Side-chain swaps in a minibinder designed against DsrE

The target was the sulfur reduction protein DsrE from a Candidatus Bathyarchaeota archaeon, or possibly one domain of it: MIVLSSSKHLTIILLSSPESQNASISLKIAGKAVDKGYMVKLFLHGEAVGIARVNDPRFNSTLKTLIDKGVEVRVCAQCAAARGYVDNDLKSRELNEKIIIGGFSDLATYLKVSDKVLSIS

The starting design was an 88-residue minibinder: DEEEEERKERILDLITDFVIYVLDNGDDMTLDEAIEKLKELAKEYGVDEEYEEIFVNALRKLNPDDEIVTEEVLLSFMKKVLNIIFFN

The predicted pose of the binder on its target:
């Protein structure tokens, strides 16, 4: 008898602005989930893209800790471009260098592989 | 002040652990089971009995037929708790 084990996948889609308590609680949920053994993917959409700014002292340390624990953090490329955080070639000027700039195909892939999805707005 | 911030942090720890627990068990979790877990977490984090009662009652109102706690109920509950502790 072969026993197979699998990791649980959690995708968090955050749309709330950085000033919202939803932003801070979403990061806390991501941290607790990865500590419990989830494979955690955090997708920052809309106003939430601002969370990834390299010069925002509210979130830099927390994001670094999450990424070091294995949380995949991605930002919506279109949302980042609209806010001037990346140029037309999707090169980051103001975003944390460890954050992946992704499109809708990345989100679709996350949703296909996830066991649980939290959409927080 | 600092006591207020510590209380808010304890409640944030409670709600985030609760969210993860329900996600792990949500397919079969009844309201009664969710309430028992919420009370356990309140004791674990030292959340005042007044807040515990408020949160239990809020969860009951969101799930009045004692049905399985859905993700929609869970997210609504989380938002209600945040409103309570940040809009005093």
């Amino acid at each position: 008898m072969i026993v197979l084990s699998s990791s649980k996948h959690l995708t968090i889609i955050l749309l709330s602005s950085p000033e919202s308590q939803n932003a801070s609680i979403s990061l806390k949920i991501a941290g607790k989930a990865v500590d419990k053994g989830y494979m955690v993917k955090l997708f920052l959409h809309g106003e939430a893209v601002g969370i990834a700014r390299v010069n925002d002292p509210r979130f830099n340390s927390t994001l670094k800790t999450l990424i070091d624990k294995g949380v995949e953090v991605r930002v919506c490329a279109q949302c980042a471009a609209a806010r001037g955080y990346v140029d037309n070639d999707l090169k980051s000027r103001e975003l944390n260098e460890k954050i992946i700039i992704g499109g809708f195909s990345d989100l679709a892939t996350y949703l296909k592989v996830s066991d649980k999805v939290l959409s927080i707005s | 002040d600092e006591e207020e911030e510590e209380r808010k942090e304890r409640i944030l720890d409670l709600i985030t652990d609760f969210v993860i627990y329900v996600l792990d068990n949500g397919d079969d979790m009844t309201l009664d089971e969710a309430i028992e877990k919420l009370k356990e977490l309140a004791k674990e984090y030292g959340v005042d009995e007044e807040y515990e009662e408020i949160f239990v009652n809020a969860l009951r109102k969101l799930n009045p037929d004692d049905e399985i706690v859905t993700e929609e109920v869970l997210l609504s509950f989380m938002k209600k708790v945040l409103n309570i502790i940040f809009f005093n």

The site on the target combined a helical stretch (Gln21, Asn22, Ile25, Lys28, Ile29, Lys32, Ala33, Lys36), strand residues (Leu10 and Lys116 to Ile120) and nearby loop residues (Lys8, Tyr38, Asp115, Ser121). The binder met this mix of lysines and nonpolar side chains with its first and fourth helices. All structures and binding outcomes here were computed predictions, with nothing measured at the bench. Each trial was built on and compared with the best design so far, called the template.

With p.Thr16Ile/p.Leu82Asn, the first trial, predicted binding came out weaker than for the starting template. Binder Thr16 had sat among target Ile25, Lys28, Ile29 and Lys32, and binder Leu82 had also leaned on that Ile25. The variant could not be placed reliably. Crowding at position 16 or a polar amide at 82 could have been responsible, but the trial did not separate them.

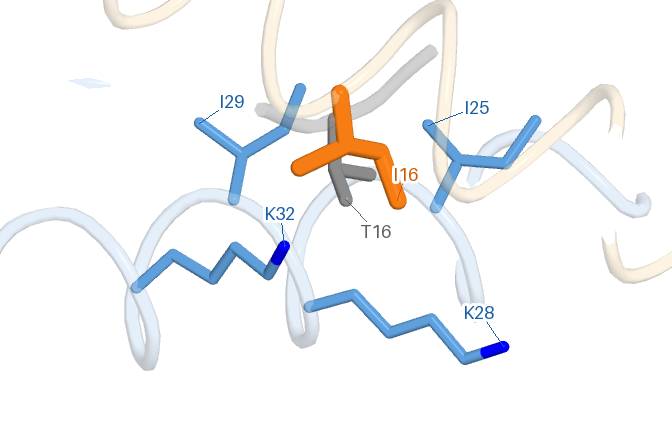
The p.Thr16Ile swap, with the old side chain in gray, the new one in orange, and target Ile25, Lys28, Ile29 and Lys32 in blue. Throughout, dashed lines are the polar contacts of just the one model drawn; only those that persist from model to model count as bonds in the text.

The modelled grip of the p.Asp13Tyr/p.Asp24Ile variant on the target loosened sharply. Binder Asp13 had formed salt bridges with target Lys28 and Lys32, while binder Asp24 had paired with target Lys8 and Lys36 and hydrogen-bonded to Tyr38. No dependable pose emerged, plausibly because neither replacement offered the lysines a negative charge.

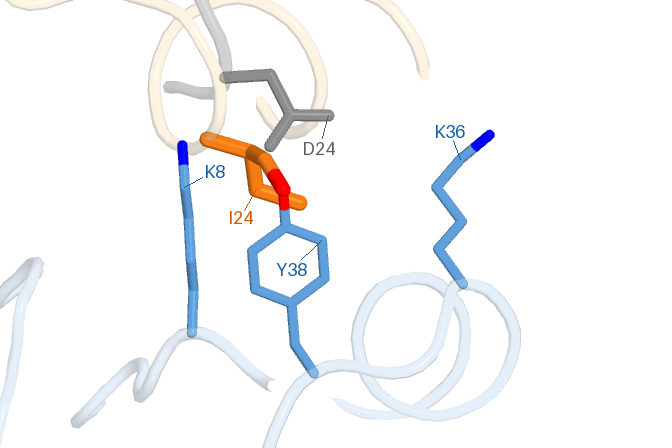
The p.Asp24Ile swap beside target Lys8, Lys36 and Tyr38.

Taken alone, p.Ile20Asn was predicted to make the design bind less tightly than the template. Binder Ile20 had rested against target Ala33 and Lys36, and the variant's position on the target was uncertain. An alanine methyl and the carbon stem of a lysine make a nonpolar surface, which probably suited an amide poorly.

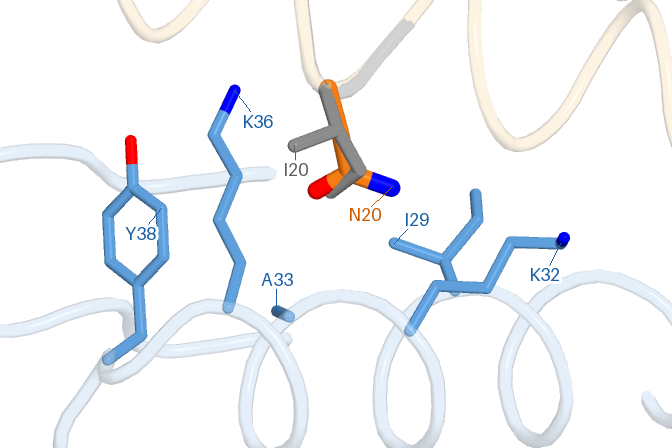
The p.Ile20Asn variant laid onto the template's pose, near target Ile29, Lys32, Ala33, Lys36 and Tyr38.

The likely effect of p.Glu71Gly was that predicted binding got neither stronger nor weaker. Binder Glu71 had only grazed target Lys116 and Val117, and glycine made no lasting contact. There was apparently little to lose, and the template kept its glutamate.

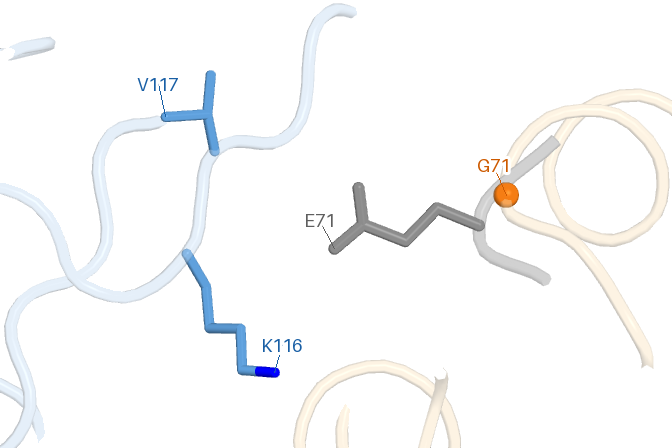
The p.Glu71Gly swap beside target Lys116 and Val117.

With p.Glu9Arg, computed binding came out about equal to the template's. The salt bridge from binder Glu9 to target Lys28 disappeared, as did the packing of binder Leu12 on that lysine, and the arginine found no steady partner. Meanwhile binder Thr16 gained a hydrogen bond to target Lys32. Either these changes offset each other or the bridge mattered little. The starting design remained the template.

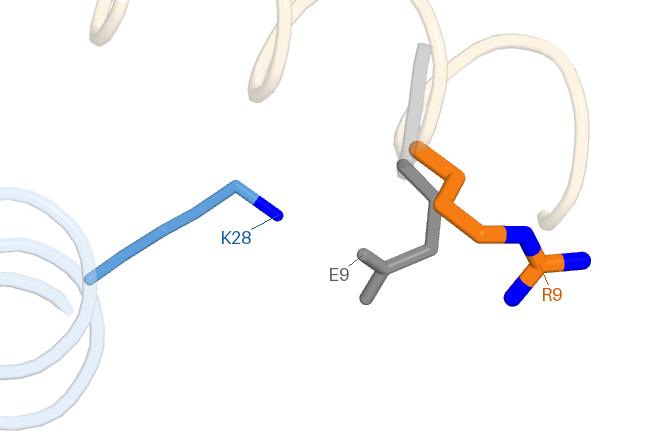
The p.Glu9Arg swap beside target Lys28.

The predicted grip of the p.Phe86Arg variant tightened, and it became the template. Binder Phe86 had lain against target Gln21, whereas the arginine held no consistent contact. Elsewhere, target Lys32 gained a backbone hydrogen bond with binder Asp13 and a hydrogen bond with binder Thr16, while binder Lys79 lost its bond to the backbone of target Ser121. A charged side chain may have suited this spot near the binder's end better than an aromatic ring, but the contacts gave no clear explanation.

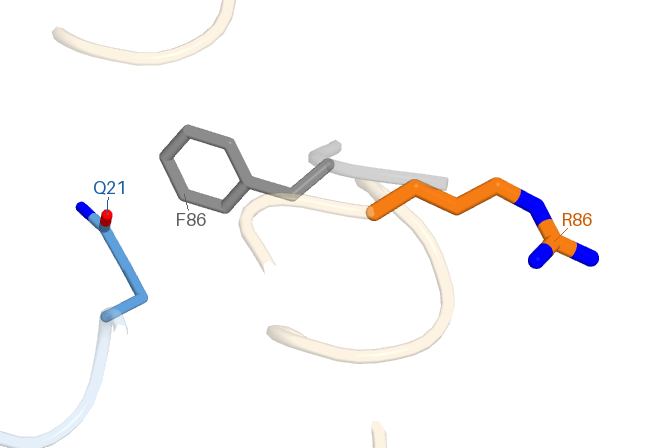
The p.Phe86Arg swap beside target Gln21.

Taken as a pair, p.Leu12Gly/p.Leu82Phe gave a variant expected to bind far less tightly than the new template. In that template, binder Leu12 and Leu82 both touched target Ile25, and Leu82 also reached target Gln21. Glycine made no stable contact, and phenylalanine kept only Ile25. Binder Thr16 also came away from Ile25, and the newly gained hydrogen bonds to target Lys32 vanished. Thinner packing around Ile25, perhaps with a helix destabilized by glycine, was a reasonable reading, though neither swap was tested alone.

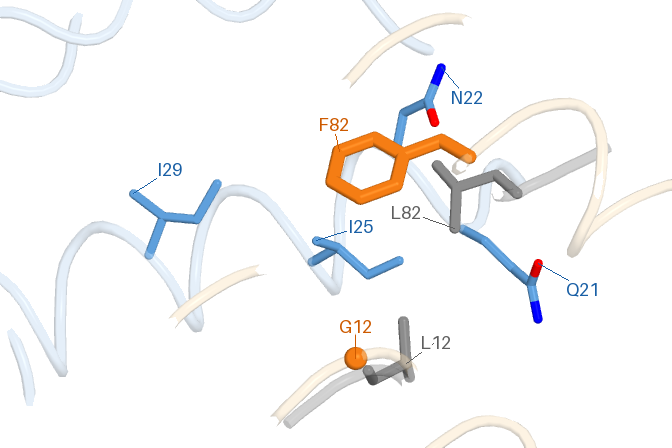
The p.Leu12Gly/p.Leu82Phe swaps with target Gln21, Asn22, Ile25 and Ile29.

The expected effect of p.Ile20Leu was that binding got weaker. Leucine kept the isoleucine's contacts with target Ala33 and Lys36 and added Lys32, to which binder Tyr45 now hydrogen-bonded. However, binder Asp13 lost its backbone hydrogen bond with that lysine, and binder Leu23 lost touch with target Leu10. Together with the asparagine result, this suggested that position 20 depended on shape as well as nonpolar character.

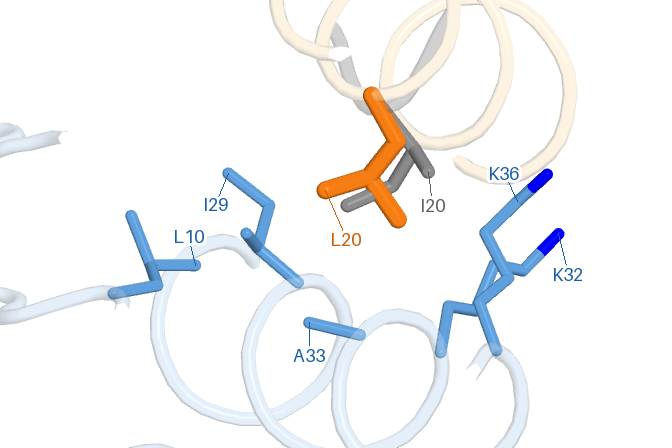
The p.Ile20Leu swap with target Leu10, Ile29, Lys32, Ala33 and Lys36.

With p.Leu23Ile, modelled binding came out weaker than for the template. Binder Leu23 had nestled against target Leu10, Lys116 and Leu118, and isoleucine kept the latter residues but missed Leu10. Branching closer to the backbone probably changed its reach. The hydrogen bond from binder Lys79 to the backbone of target Ser121 returned without making up the difference.

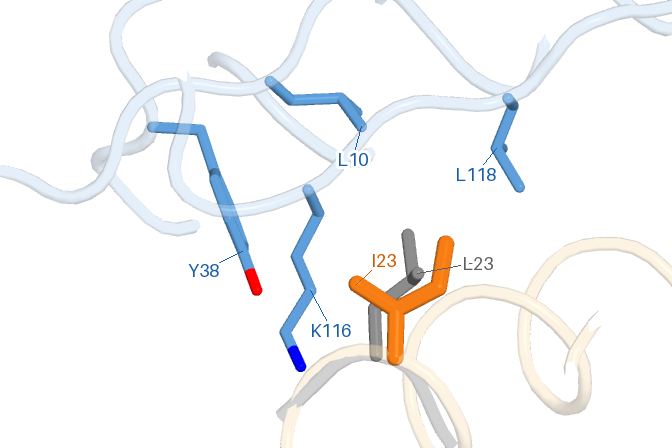
The p.Leu23Ile swap with target Leu10, Tyr38, Lys116 and Leu118.

The computed grip of the p.Val19Ser/p.Leu23His variant loosened greatly. Binder Val19 had brushed target Ile29 and Leu118, one helical turn from where binder Leu23 met target Leu10, Lys116 and Leu118. The variant had no trustworthy placement. Making both side chains polar likely spoiled a shared nonpolar patch, although the part each played remained unknown.

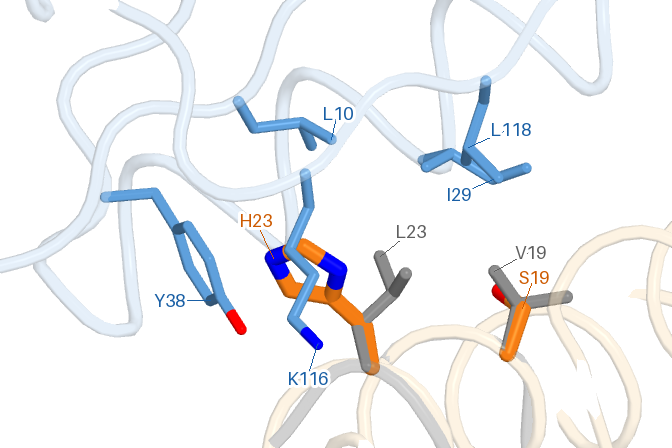
The p.Val19Ser/p.Leu23His variant laid onto the template's pose, with target Leu10, Ile29, Tyr38, Lys116 and Leu118.

On its own, p.Thr16Asp was predicted to leave the design binding far less tightly than the template. Binder Thr16 had fitted among target Ile25, Lys28, Ile29 and Lys32 while hydrogen-bonding to Lys32, and with aspartate no convincing complex formed. Despite the nearby lysines, the carboxylate would presumably have had to shed water next to the isoleucines, a costly place for a charge.

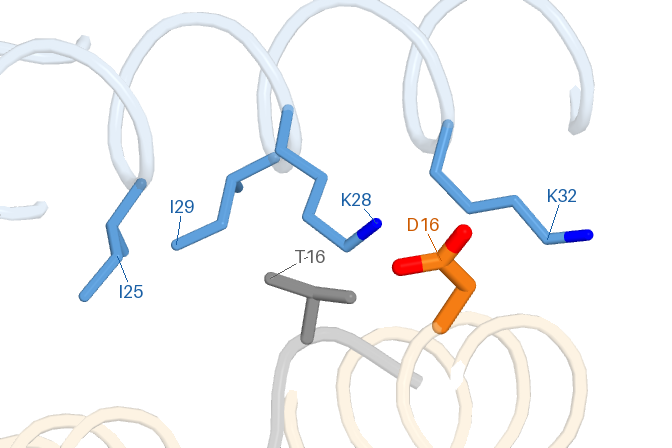
The p.Thr16Asp swap among target Ile25, Lys28, Ile29 and Lys32.

The predicted effect of p.Leu75Val was that binding got stronger, and the swap was carried forward. Binder Leu75 had contacted target Leu118, while valine touched both Leu118 and Ile120. In addition, binder Ile20 gained packing against target Lys32, binder Asp24 a backbone hydrogen bond with target Tyr38, and binder Glu71 packing against target Lys116. The smaller side chain may have let the fourth helix settle closer to the target's strand.

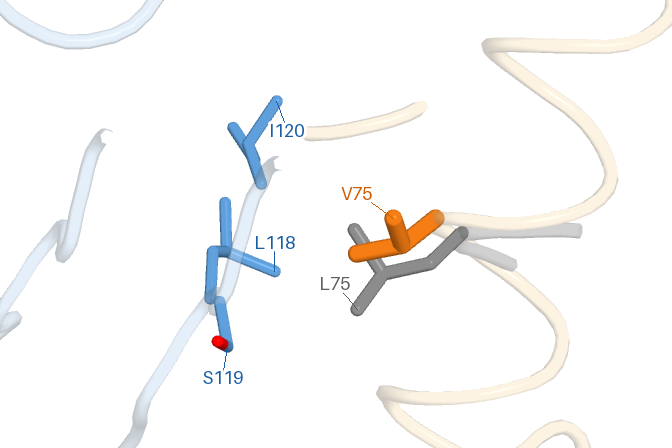
The p.Leu75Val swap beside target Leu118, Ser119 and Ile120.

With p.Val19Ile/p.Lys39Arg, computed binding came out stronger than for the template, and both swaps were kept. Binder Val19 had by now been packing against target Ile29, whereas isoleucine only skimmed Ile29 and Leu118. Position 39, in the binder's second helix, had no regular target contact with either side chain. The contacts did not explain the gain, and neither swap could be credited individually.

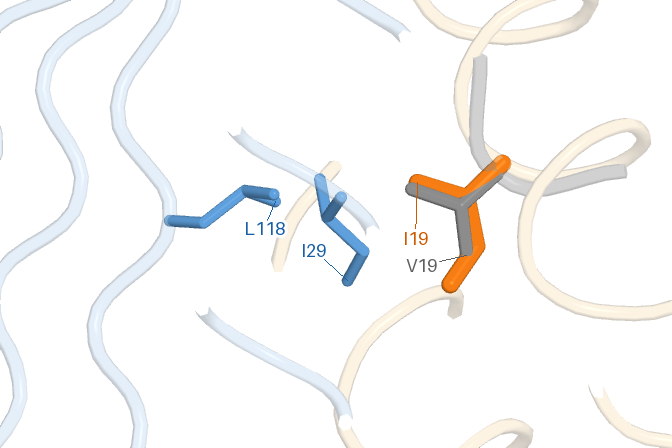
The p.Val19Ile swap beside target Ile29 and Leu118.

The modelled grip of the p.Asn25Gln variant neither tightened nor loosened. Although binder position 25 lay in the first helix, neither amide engaged the target, so the extra methylene probably had little to affect. The template was unchanged.

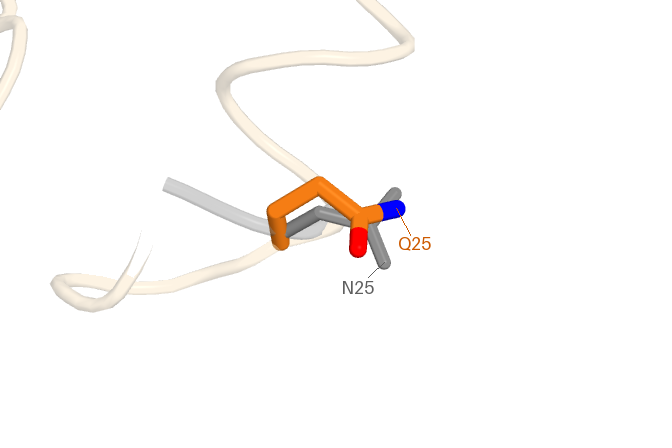
The p.Asn25Gln swap, with no target residue close enough to draw.

Taken alone, the p.Lys37Val variant was expected to bind about as tightly as the template. Neither lysine nor valine at this position in the binder's second helix made a persistent target contact, which likely explained why removing the charge mattered so little. The swap was not kept.

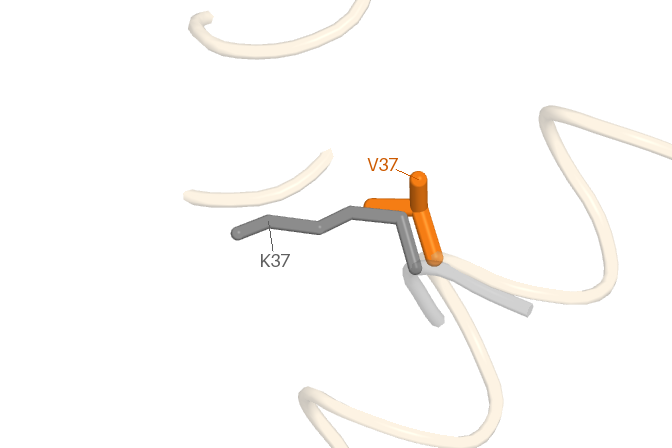
The p.Lys37Val swap, with no target residue near enough to show.

The likely effect of p.Lys79Gln/p.Asn83Glu was that predicted binding stayed about the same. Binder Lys79 had hydrogen-bonded to the backbone of target Ser121 in this template, and glutamine bonded to target Asn22 instead. Binder position 83 had no steady partner before or after. One polar contact seemed to have stood in for another, and the template stayed as it was.

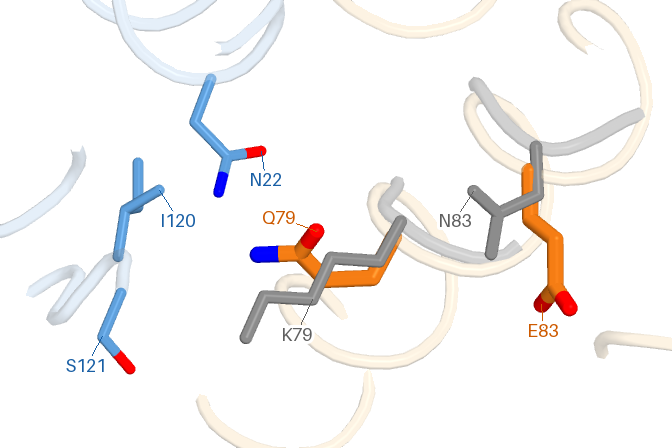
The p.Lys79Gln/p.Asn83Glu swaps with target Asn22, Ile120 and Ser121.

With p.Ser76Ala, modelled binding came out roughly level with the template's, and the swap was not adopted. Neither residue at binder position 76 held on to the target. The salt bridge between binder Glu9 and target Lys28 dropped out, which again suggested that it was dispensable.

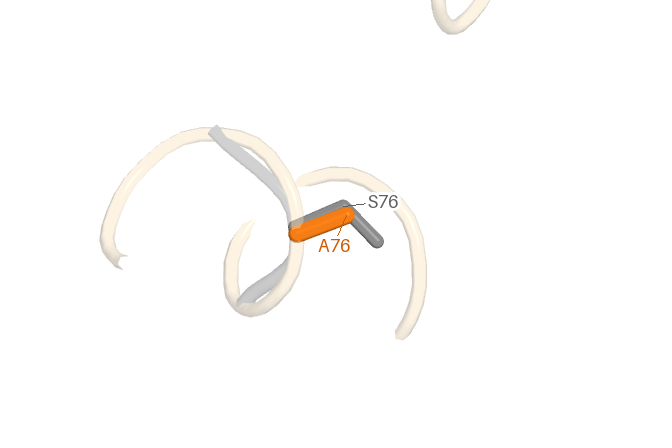
The p.Ser76Ala swap, with no target residue within drawing distance.

The predicted grip of the p.Leu23Tyr variant loosened severely. Binder Leu23 had fitted against target Leu10, Lys116 and Leu118, and with tyrosine the binder could not be positioned with any confidence. The ring was probably too bulky for a spot where even isoleucine had fared worse than leucine.

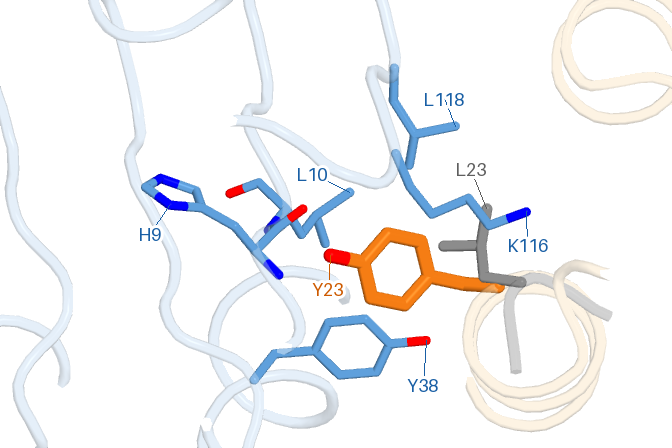
The p.Leu23Tyr variant laid onto the template's pose, with target His9, Leu10, Tyr38, Lys116 and Leu118.

Taken together, p.Asp13Glu/p.Ile20Glu gave a variant predicted to bind far less tightly than the template. Binder Asp13 had bridged target Lys28 and Lys32, with a backbone hydrogen bond to the latter, and binder Ile20 had covered target Ala33 and Lys36. No reliable pose was obtained. Given the earlier swaps at position 20, a charge there was a plausible problem, but the longer acid at 13 could also have contributed.

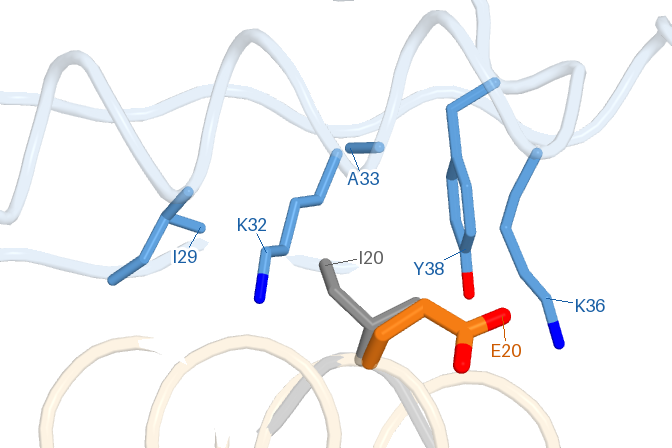
The p.Ile20Glu swap, with its variant laid onto the template's pose, near target Ile29, Lys32, Ala33, Lys36 and Tyr38.

The best design overall carried p.Val19Ile/p.Lys39Arg/p.Leu75Val/p.Phe86Arg: DEEEEERKERILDLITDFIIYVLDNGDDMTLDEAIEKLRELAKEYGVDEEYEEIFVNALRKLNPDDEIVTEEVLVSFMKKVLNIIRFN

It was predicted to bind far better than the starting design, and its interface was modelled with confidence. Along the target's strand, binder Asp27 formed a salt bridge with Lys116, binder Glu71 lay against Lys116 and Val117 and hydrogen-bonded to the Val117 backbone, and binder Val75 and Met78 both reached Ile120.

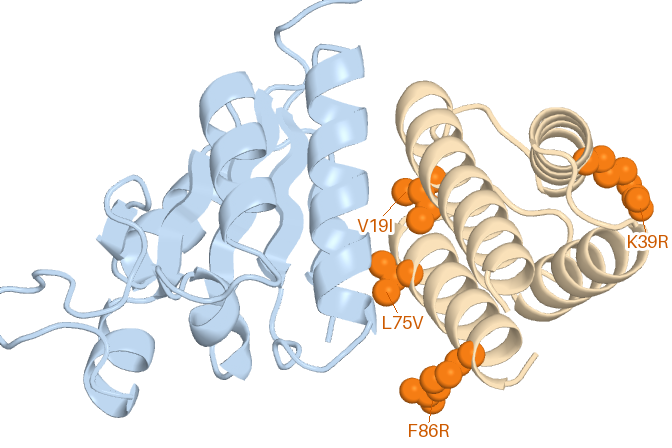
The whole final complex, with the target in pale blue, the binder in pale orange and the side chains that differ from the start as orange spheres.

For this target, the predictions favored a closely fitted, uncharged stripe along the binder's first helix, flanked by acids. The stripe consisted of a small threonine at 16 against target Ile25 and Ile29, isoleucine at 20 against target Ala33 and Lys36, and leucine at 23 reaching target Leu10 and Leu118. Aspartates at binder positions 13, 17 and 24 matched target Lys28, Lys32 and Lys36, although 13 and 24 were changed only in combined swaps and 17 was never varied.

On the fourth helix, the predictions favored a compact valine at 75 facing target Leu118 and Ile120, and arginine over phenylalanine at 86. Nonpolar Met78 and Leu82 of the binder covered target Ile25. Binder Ile19 and Arg39 were favored as a pair for reasons that stayed unclear, while binder positions 9, 25, 37, 71, 76, 79 and 83 tolerated the swaps tried on the templates of the time.

The changes to avoid in the binder, as far as the predictions went, were an acid at 16, a polar side chain at 20, a ring at 23, and even an exchange between leucine and isoleucine at 20 or 23. Removing the acids at 13 and 24 together was also disfavored, as were the paired swaps that disturbed the packing around target Ile25.